# Fitting a helical minibinder to an inorganic diphosphatase

This site on an inorganic diphosphatase from an Acidobacteriaceae bacterium poses a mixed chemical problem. A binder must cover nonpolar side chains while satisfying the acidic groups and exposed backbone beside them, since burying a polar group without a partner is costly.

Target sequence: MSDISRLPHELNCEKRQCKAVIETPKGRRTKFKYENDSGLFSLSKVLPQGFSFPFDFGFIPSTIGEDGDPLDVVVLMDEPGHVGCLLQVRLLGAIKIEQTSKGKKITDPRLIGVPIQSFDFADIHELADLRQDLIQQFAEFLTLYNKNSDTQDEVTGACGPEEAMDLIEEGSRRLKEQIQGR

Starting binder, 67 residues: GKSLEELRKELYELMAKLLALLIKFMKWLEKDGGKDKKKREYYIRAIKEAFKAVQEAKKKYNAARDQ

Computed backbone of the complex, before any changes:
Amino acid sequence: MSDISRLPHELNCEKRQCKAVIETPKGRRTKFKYENDSGLFSLSKVLPQGFSFPFDFGFIPSTIGEDGDPLDVVVLMDEPGHVGCLLQVRLLGAIKIEQTSKGKKITDPRLIGVPIQSFDFADIHELADLRQDLIQQFAEFLTLYNKNSDTQDEVTGACGPEEAMDLIEEGSRRLKEQIQGR
Amino acid sequence: GKSLEELRKELYELMAKLLALLIKFMKWLEKDGGKDKKKREYYIRAIKEAFKAVQEAKKKYNAARDQ
């Protein structure tokens, strides 16, 4: 059984596209996280009654961030996906976040994408195209994502799809170095 | 004049600042329930100004992008 986190991300810089794996579908109170050791998606968090995640989110396979996990991606979905579903996404950019945990600071970007099949978000190609309500939903998402965790997250910037692709290439390079030259 | 890339960078910096402000406001509401009237008025005004700044920067970027 191949490891889902090691699937090729298949980055295409001309089309600004890559693969993404959904961990958590929007509209639910539950947060799932892929577990390499078991090959399963574990329930990592349940939001209080009355709250739900406004976006699907998951990871870019065959990458590793500074936190040791694959790079995170938020996906604007017409309908909620399924835990473990594979998407081809068009990259819109990234939100840059500085994460402080136990006194240590790391960079933990949130990549943002749209499924190439989307009707509802077909006209969104970069962060500049986001409507005000989507920006408000991103603030809500980021607030809910780490609620009741020991981490402190601070949004430090935003970037376009070109820099998002650079982040994926760096995450891919970081993973290769970890495997080969450890 | 400013290049298209400079206008986009300025827009994205303002979007990040707006997002950071919204998150701080939401966390403050959860912690204190919005009881401090002066702090609530500060947040409301600052958020309104931040949204306006983003819309102004977006207008400039969109105009340049559509050339």

All structures and effects here are computed, and none has been confirmed by experiment. Each candidate carries replacements in the binder and is compared with the parent sequence, the best design up to that point.

## 1. Y12→Q + A16→L

What happens when Y12→Q + A16→L redistributes bulk along the first helix?

Prediction: The pair strongly destabilizes the complex, leaving no reliable pose. In the parent sequence, Y12 hydrogen-bonds to target E126 and the backbone of L127 and A128, while A16 rests against target G157. Glutamine lacks the ring's broad surface, and leucine may crowd the target strand.

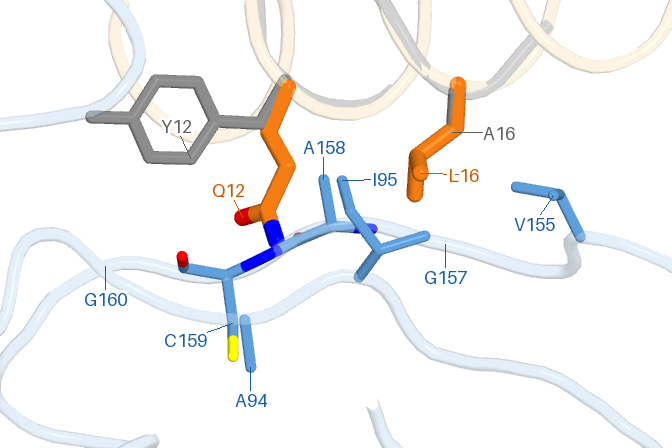
Y12→Q + A16→L is overlaid on the parent pose near target I95, V155 and G157–G160, with old side chains gray, new ones orange and target residues blue. Each close-up shows one of several predicted models, with close polar atoms joined by dashes; the text follows the consensus of the predictions, so the two can differ.

## 2. A16→G + R65→H

Does the interface tolerate the smaller residues of A16→G + R65→H?

Prediction: The complex is greatly destabilized. G16 only grazes target V155, G157 and A158, and H65 loses the arginine's salt bridges to target E126 and D129. Binder L19 also slips off target F138 and A139. Glycine may loosen the helix, though its share of the effect is unknown.

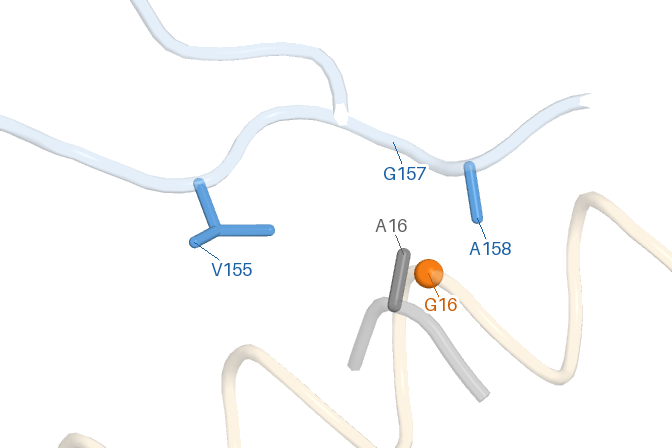
A16→G is shown beside target V155, G157 and A158.

## 3. R8→S + L22→M

How does R8→S + L22→M affect the complex?

Prediction: This candidate destabilizes it. Serine cannot keep R8's salt bridges to target E126 and E162. M22 retains target A139 and reaches Q136, but that extra packing may not repay the lost charge pairing.

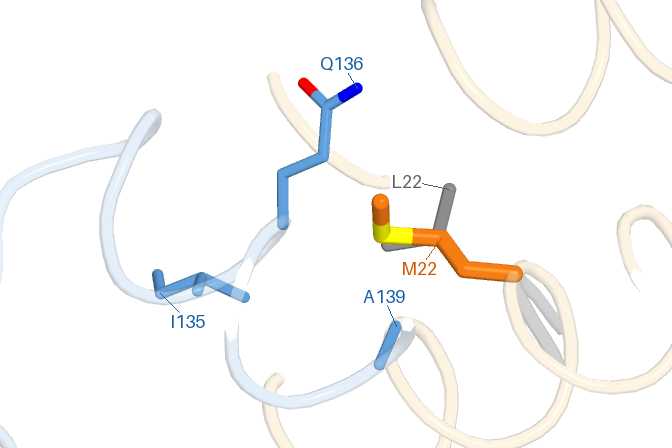
L22→M is shown with target I135, Q136 and A139.

## 4. Y12→V + A16→E

What follows from Y12→V + A16→E?

Prediction: Severe destabilization results, and the binder's placement becomes uncertain. Valine is probably too short to cover target L127, A128, A158 and C159 as tyrosine does. Glutamate brings bulk and charge where only a methyl group meets target G157.

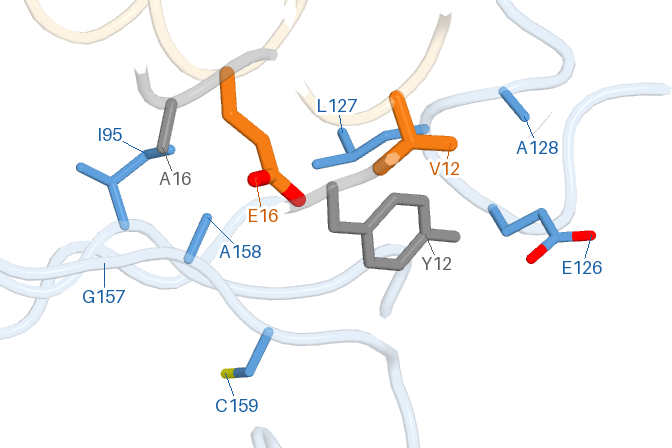
Y12→V + A16→E is shown near target I95, E126–A128 and G157–C159.

## 5. E30→L + Y61→K

What does E30→L + Y61→K do to the fit?

Prediction: It destabilizes the complex sharply, and the binder docks differently. L30 packs against target K147 where glutamate forms a salt bridge. Y61's hydrogen bond to target E126 and packing on E126 and A128 give way to a K61 salt bridge with target D120. Positive charge apparently cannot stand in for the ring.

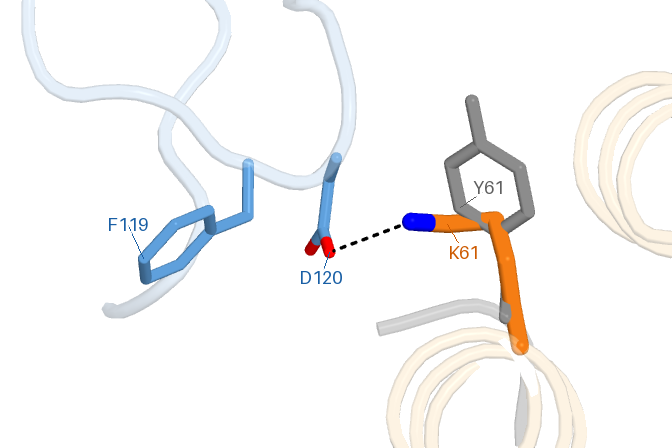
Y61→K is shown near target F119 and D120, with the old binder overlaid on the new pose.

## 6. I23→V + F51→R

How does the binder fare with I23→V + F51→R?

Prediction: The pair stabilizes the complex and becomes the parent sequence. V23 keeps isoleucine's contacts with target A139 and L142. On the second helix, binder F51's packing against target Q132 and Q136 becomes an R51 hydrogen bond to Q136. A donor plausibly suits these polar amides, although either replacement could contribute.

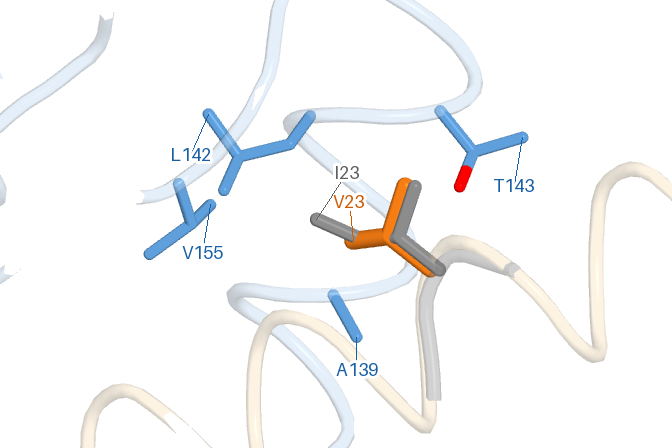
I23→V is shown with target A139, L142, T143 and V155.

## 7. R51→I + Y61→P

What is the effect of R51→I + Y61→P on the complex?

Prediction: It is heavily destabilized, with no dependable docking arrangement. Isoleucine cannot hydrogen-bond to target Q136. Proline removes the ring that meets target E126 and A128, and may also kink the second helix.

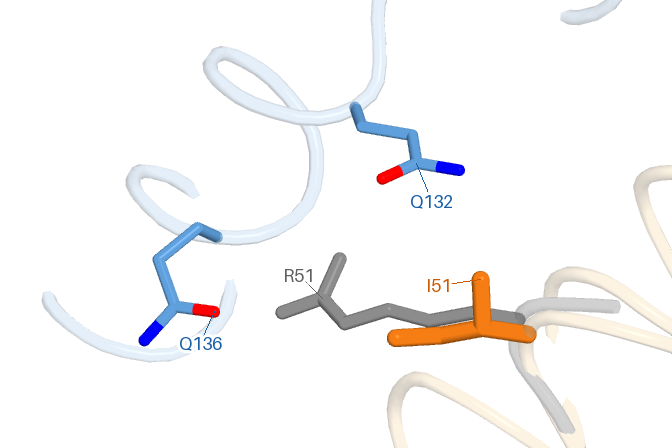
R51→I is overlaid on the parent pose beside target Q132 and Q136.

## 8. L11→F + R65→N

Does L11→F + R65→N shift the balance?

Prediction: Stability is essentially unchanged, and the parent sequence stays. F11 extends leucine's packing from target A128 to L127. N65 gives up the salt bridges, and binder Y12 loses its hydrogen bonds. Added packing may compensate, or these polar contacts may be dispensable, which would point to glycine as the trouble in candidate 2.

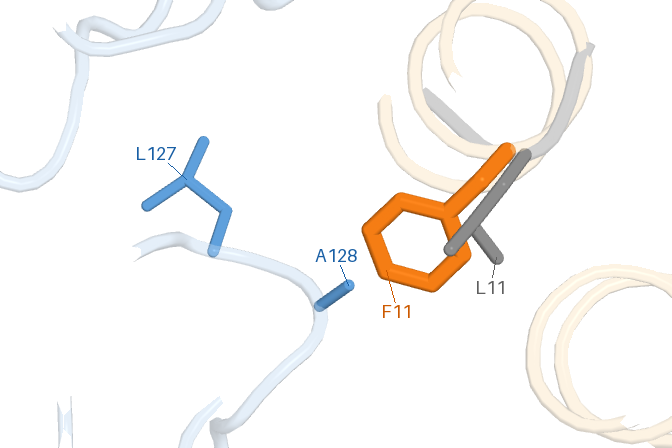
L11→F is shown against target L127 and A128.

## 9. A20→V + K58→R

What comes of enlarging both side chains in A20→V + K58→R?

Prediction: The complex is neither stabilized nor destabilized appreciably. V20 packs on target V155, which alanine only brushes, but binder L19 loses that same partner. R58 keeps lysine's hydrogen bond to the target L130 backbone and adds one to A128, without evident benefit.

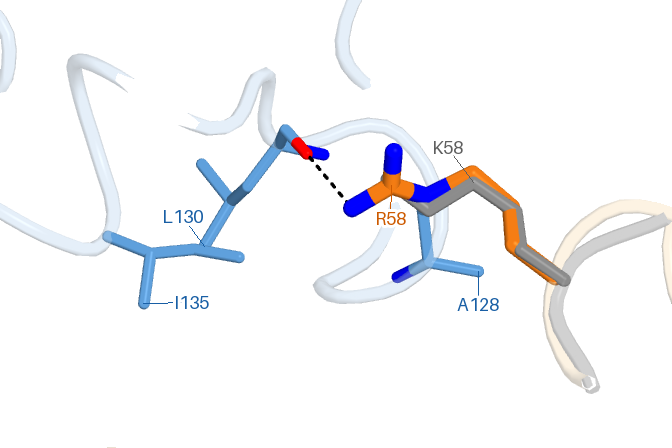
K58→R is shown near target A128, L130 and I135.

## 10. M15→V + K58→R

How does M15→V + K58→R compare with the parent sequence?

Prediction: The two are about equally stable. V15 falls short of methionine's partners, target L127 and I135, but binder L19 picks up I135 while releasing L142. R58 again bonds to the target backbone. Neighboring side chains seem able to share coverage of this patch.

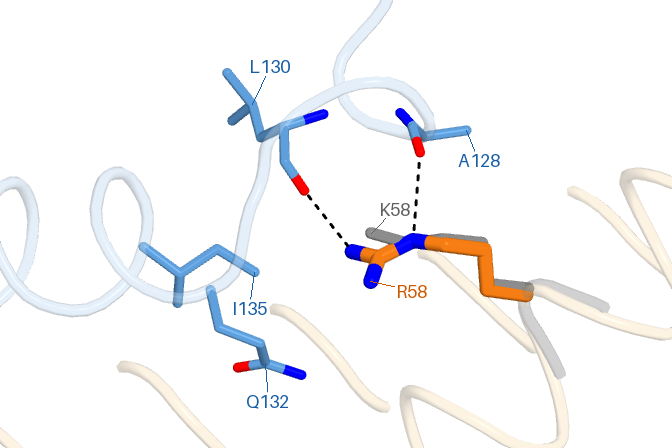
K58→R is shown with target A128, L130, Q132 and I135.

## 11. R8→L + Y61→E

How does the target respond to R8→L + Y61→E?

Prediction: The replacements destabilize the complex severely, and no trustworthy pose emerges. Leucine removes the positive charge paired with target E126 and E162. Glutamate puts negative charge where tyrosine contacts E126, so repulsion is a likely contributor.

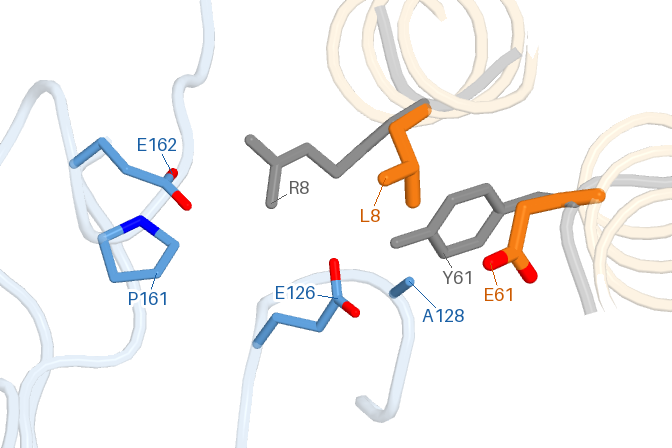
R8→L + Y61→E is overlaid on the parent pose near target E126, A128, P161 and E162.

## 12. R8→F + A20→L

What results from the larger nonpolar surfaces of R8→F + A20→L?

Prediction: The complex is strongly destabilized and the binder shifts. F8 abandons arginine's acidic partners for target F51, T143 and L144, while L20 skims target I135 instead of V155. The new packing seems to come at the expense of the original alignment.

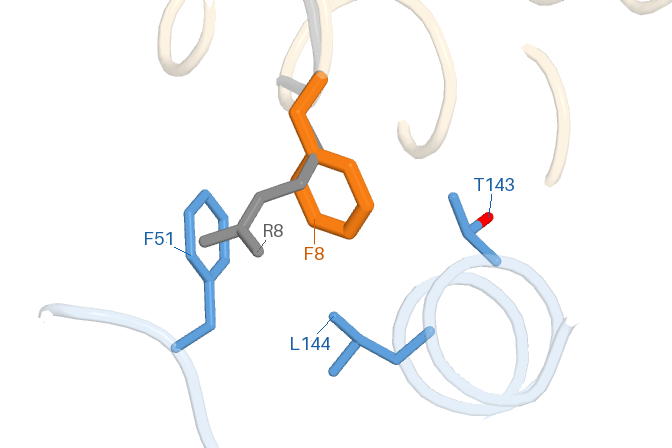
R8→F is shown near target F51, T143 and L144, with the old binder overlaid on the new pose.

## 13. L19→I + E30→M

Where does L19→I + E30→M leave the design?

Prediction: This candidate stabilizes the complex and takes over as the parent sequence. I19 keeps target I95, F138, A139 and V155, exchanging L142 for I135. M30 trades the salt bridge to target K147 for packing on target F51 and T143. Both may improve nonpolar fit. Doing without this salt bridge also suggests that Y61→K is the larger problem in candidate 5.

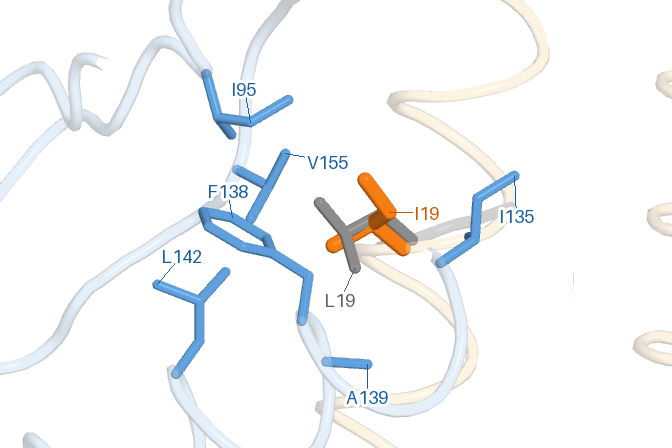
L19→I is shown among target I95, I135, F138, A139, L142 and V155.

## 14. M15→I + N62→H

What difference does M15→I + N62→H make?

Prediction: Stability hardly moves, so neither replacement is kept. I15 has only glancing contact with target L127, A128 and I135. Unlike asparagine, H62 hydrogen-bonds to target D129 and the A128 backbone, but binder Y12 loses its own bond to A128. The gains and losses may cancel.

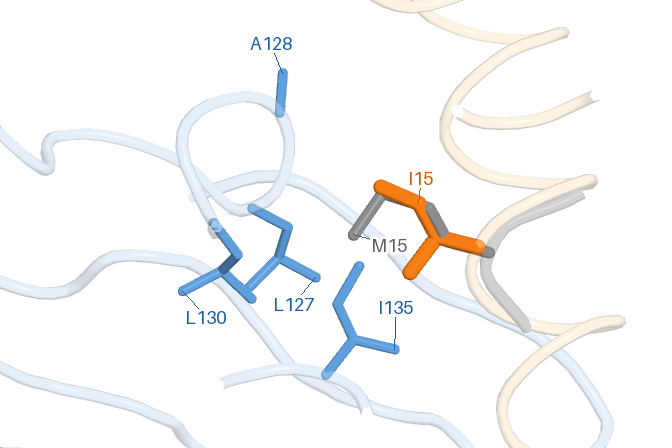
M15→I is shown beside target L127, A128, L130 and I135.

## 15. Y12→F + K58→Q

Is the complex sensitive to Y12→F + K58→Q?

Prediction: Yes, it is destabilized. F12 preserves the ring's packing but has no hydroxyl for hydrogen bonding. Uncharged Q58 bonds to the target backbone at A128 instead of L130, and binder I19 loses target I95 and F138. Since candidate 8 tolerates losing Y12's hydrogen bonds, their absence may not be the whole explanation.

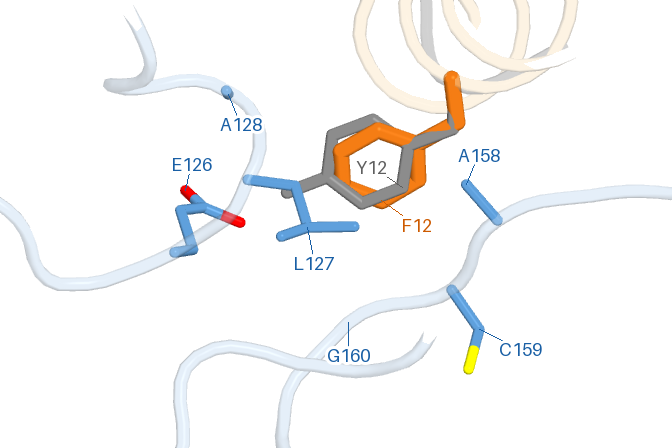
Y12→F is shown with target E126–A128 and A158–G160.

## 16. M26→F + K52→A

What does M26→F + K52→A bring to the interface?

Prediction: The effect on stability is negligible, and the parent sequence remains. F26 keeps methionine's contacts with target A139, E140 and T143 and adds Q136, suggesting room for a ring but no need for one. Neither residue at binder position 52 steadily touches the target.

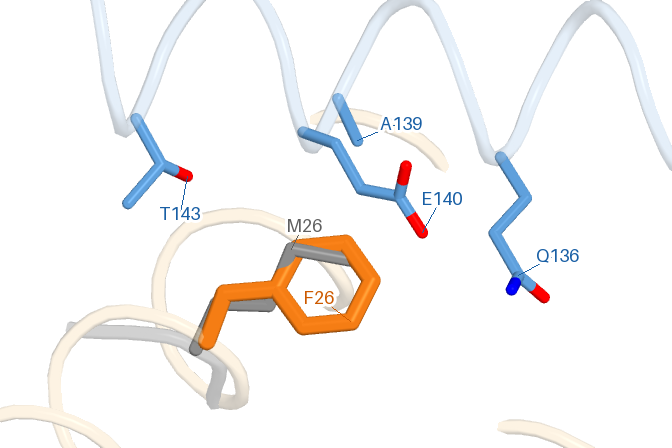
M26→F is shown against target Q136, A139, E140 and T143.

## 17. E10→D + N62→H

How does E10→D + N62→H affect stability?

Prediction: It stays about level. Neither acid at binder position 10 engages the target consistently. H62 again hydrogen-bonds to the target A128 backbone, and again the added bond brings no clear advantage.

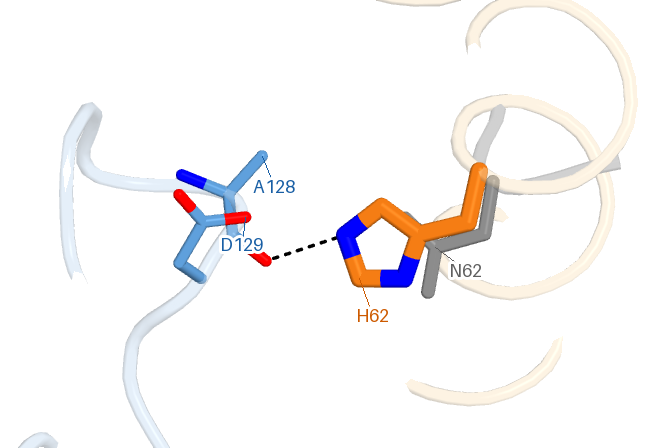
N62→H is shown near target A128 and D129.

## What this target wants

The best design is candidate 13, which carries I23→V + F51→R and L19→I + E30→M and is predicted to form a more stable complex than the starting binder.

Final sequence: GKSLEELRKELYELMAKLIALLVKFMKWLMKDGGKDKKKREYYIRAIKEARKAVQEAKKKYNAARDQ

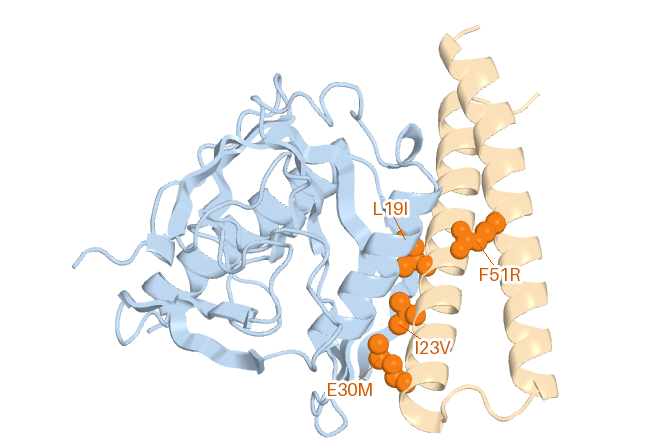
The whole final complex is shown with the target pale blue, the binder pale orange and side chains that differ from the start as orange spheres.

The predictions favor a nonpolar stripe on the binder's first helix. I19 sits among target I95, I135, F138, A139 and V155, while V23, M26 and M30 continue along the target helix toward T143. Alanine is favored at binder position 16, facing target G157.

At the acidic end, they favor binder R8 paired with target E126 and E162, and tyrosines at 12 and 61 that combine packing with hydrogen bonding. On the second helix, R51 supplies a donor to target Q136, and lysine or arginine at 58 meets the target backbone. Binder positions 11, 15, 20, 26, 62 and 65 accept some variation.

Because the replacements come in pairs, individual contributions remain inferences. The predictions nonetheless argue against removing R8's charge, losing either tyrosine ring, or putting glycine or a large side chain at 16. Extra contacts alone do not reliably raise predicted stability.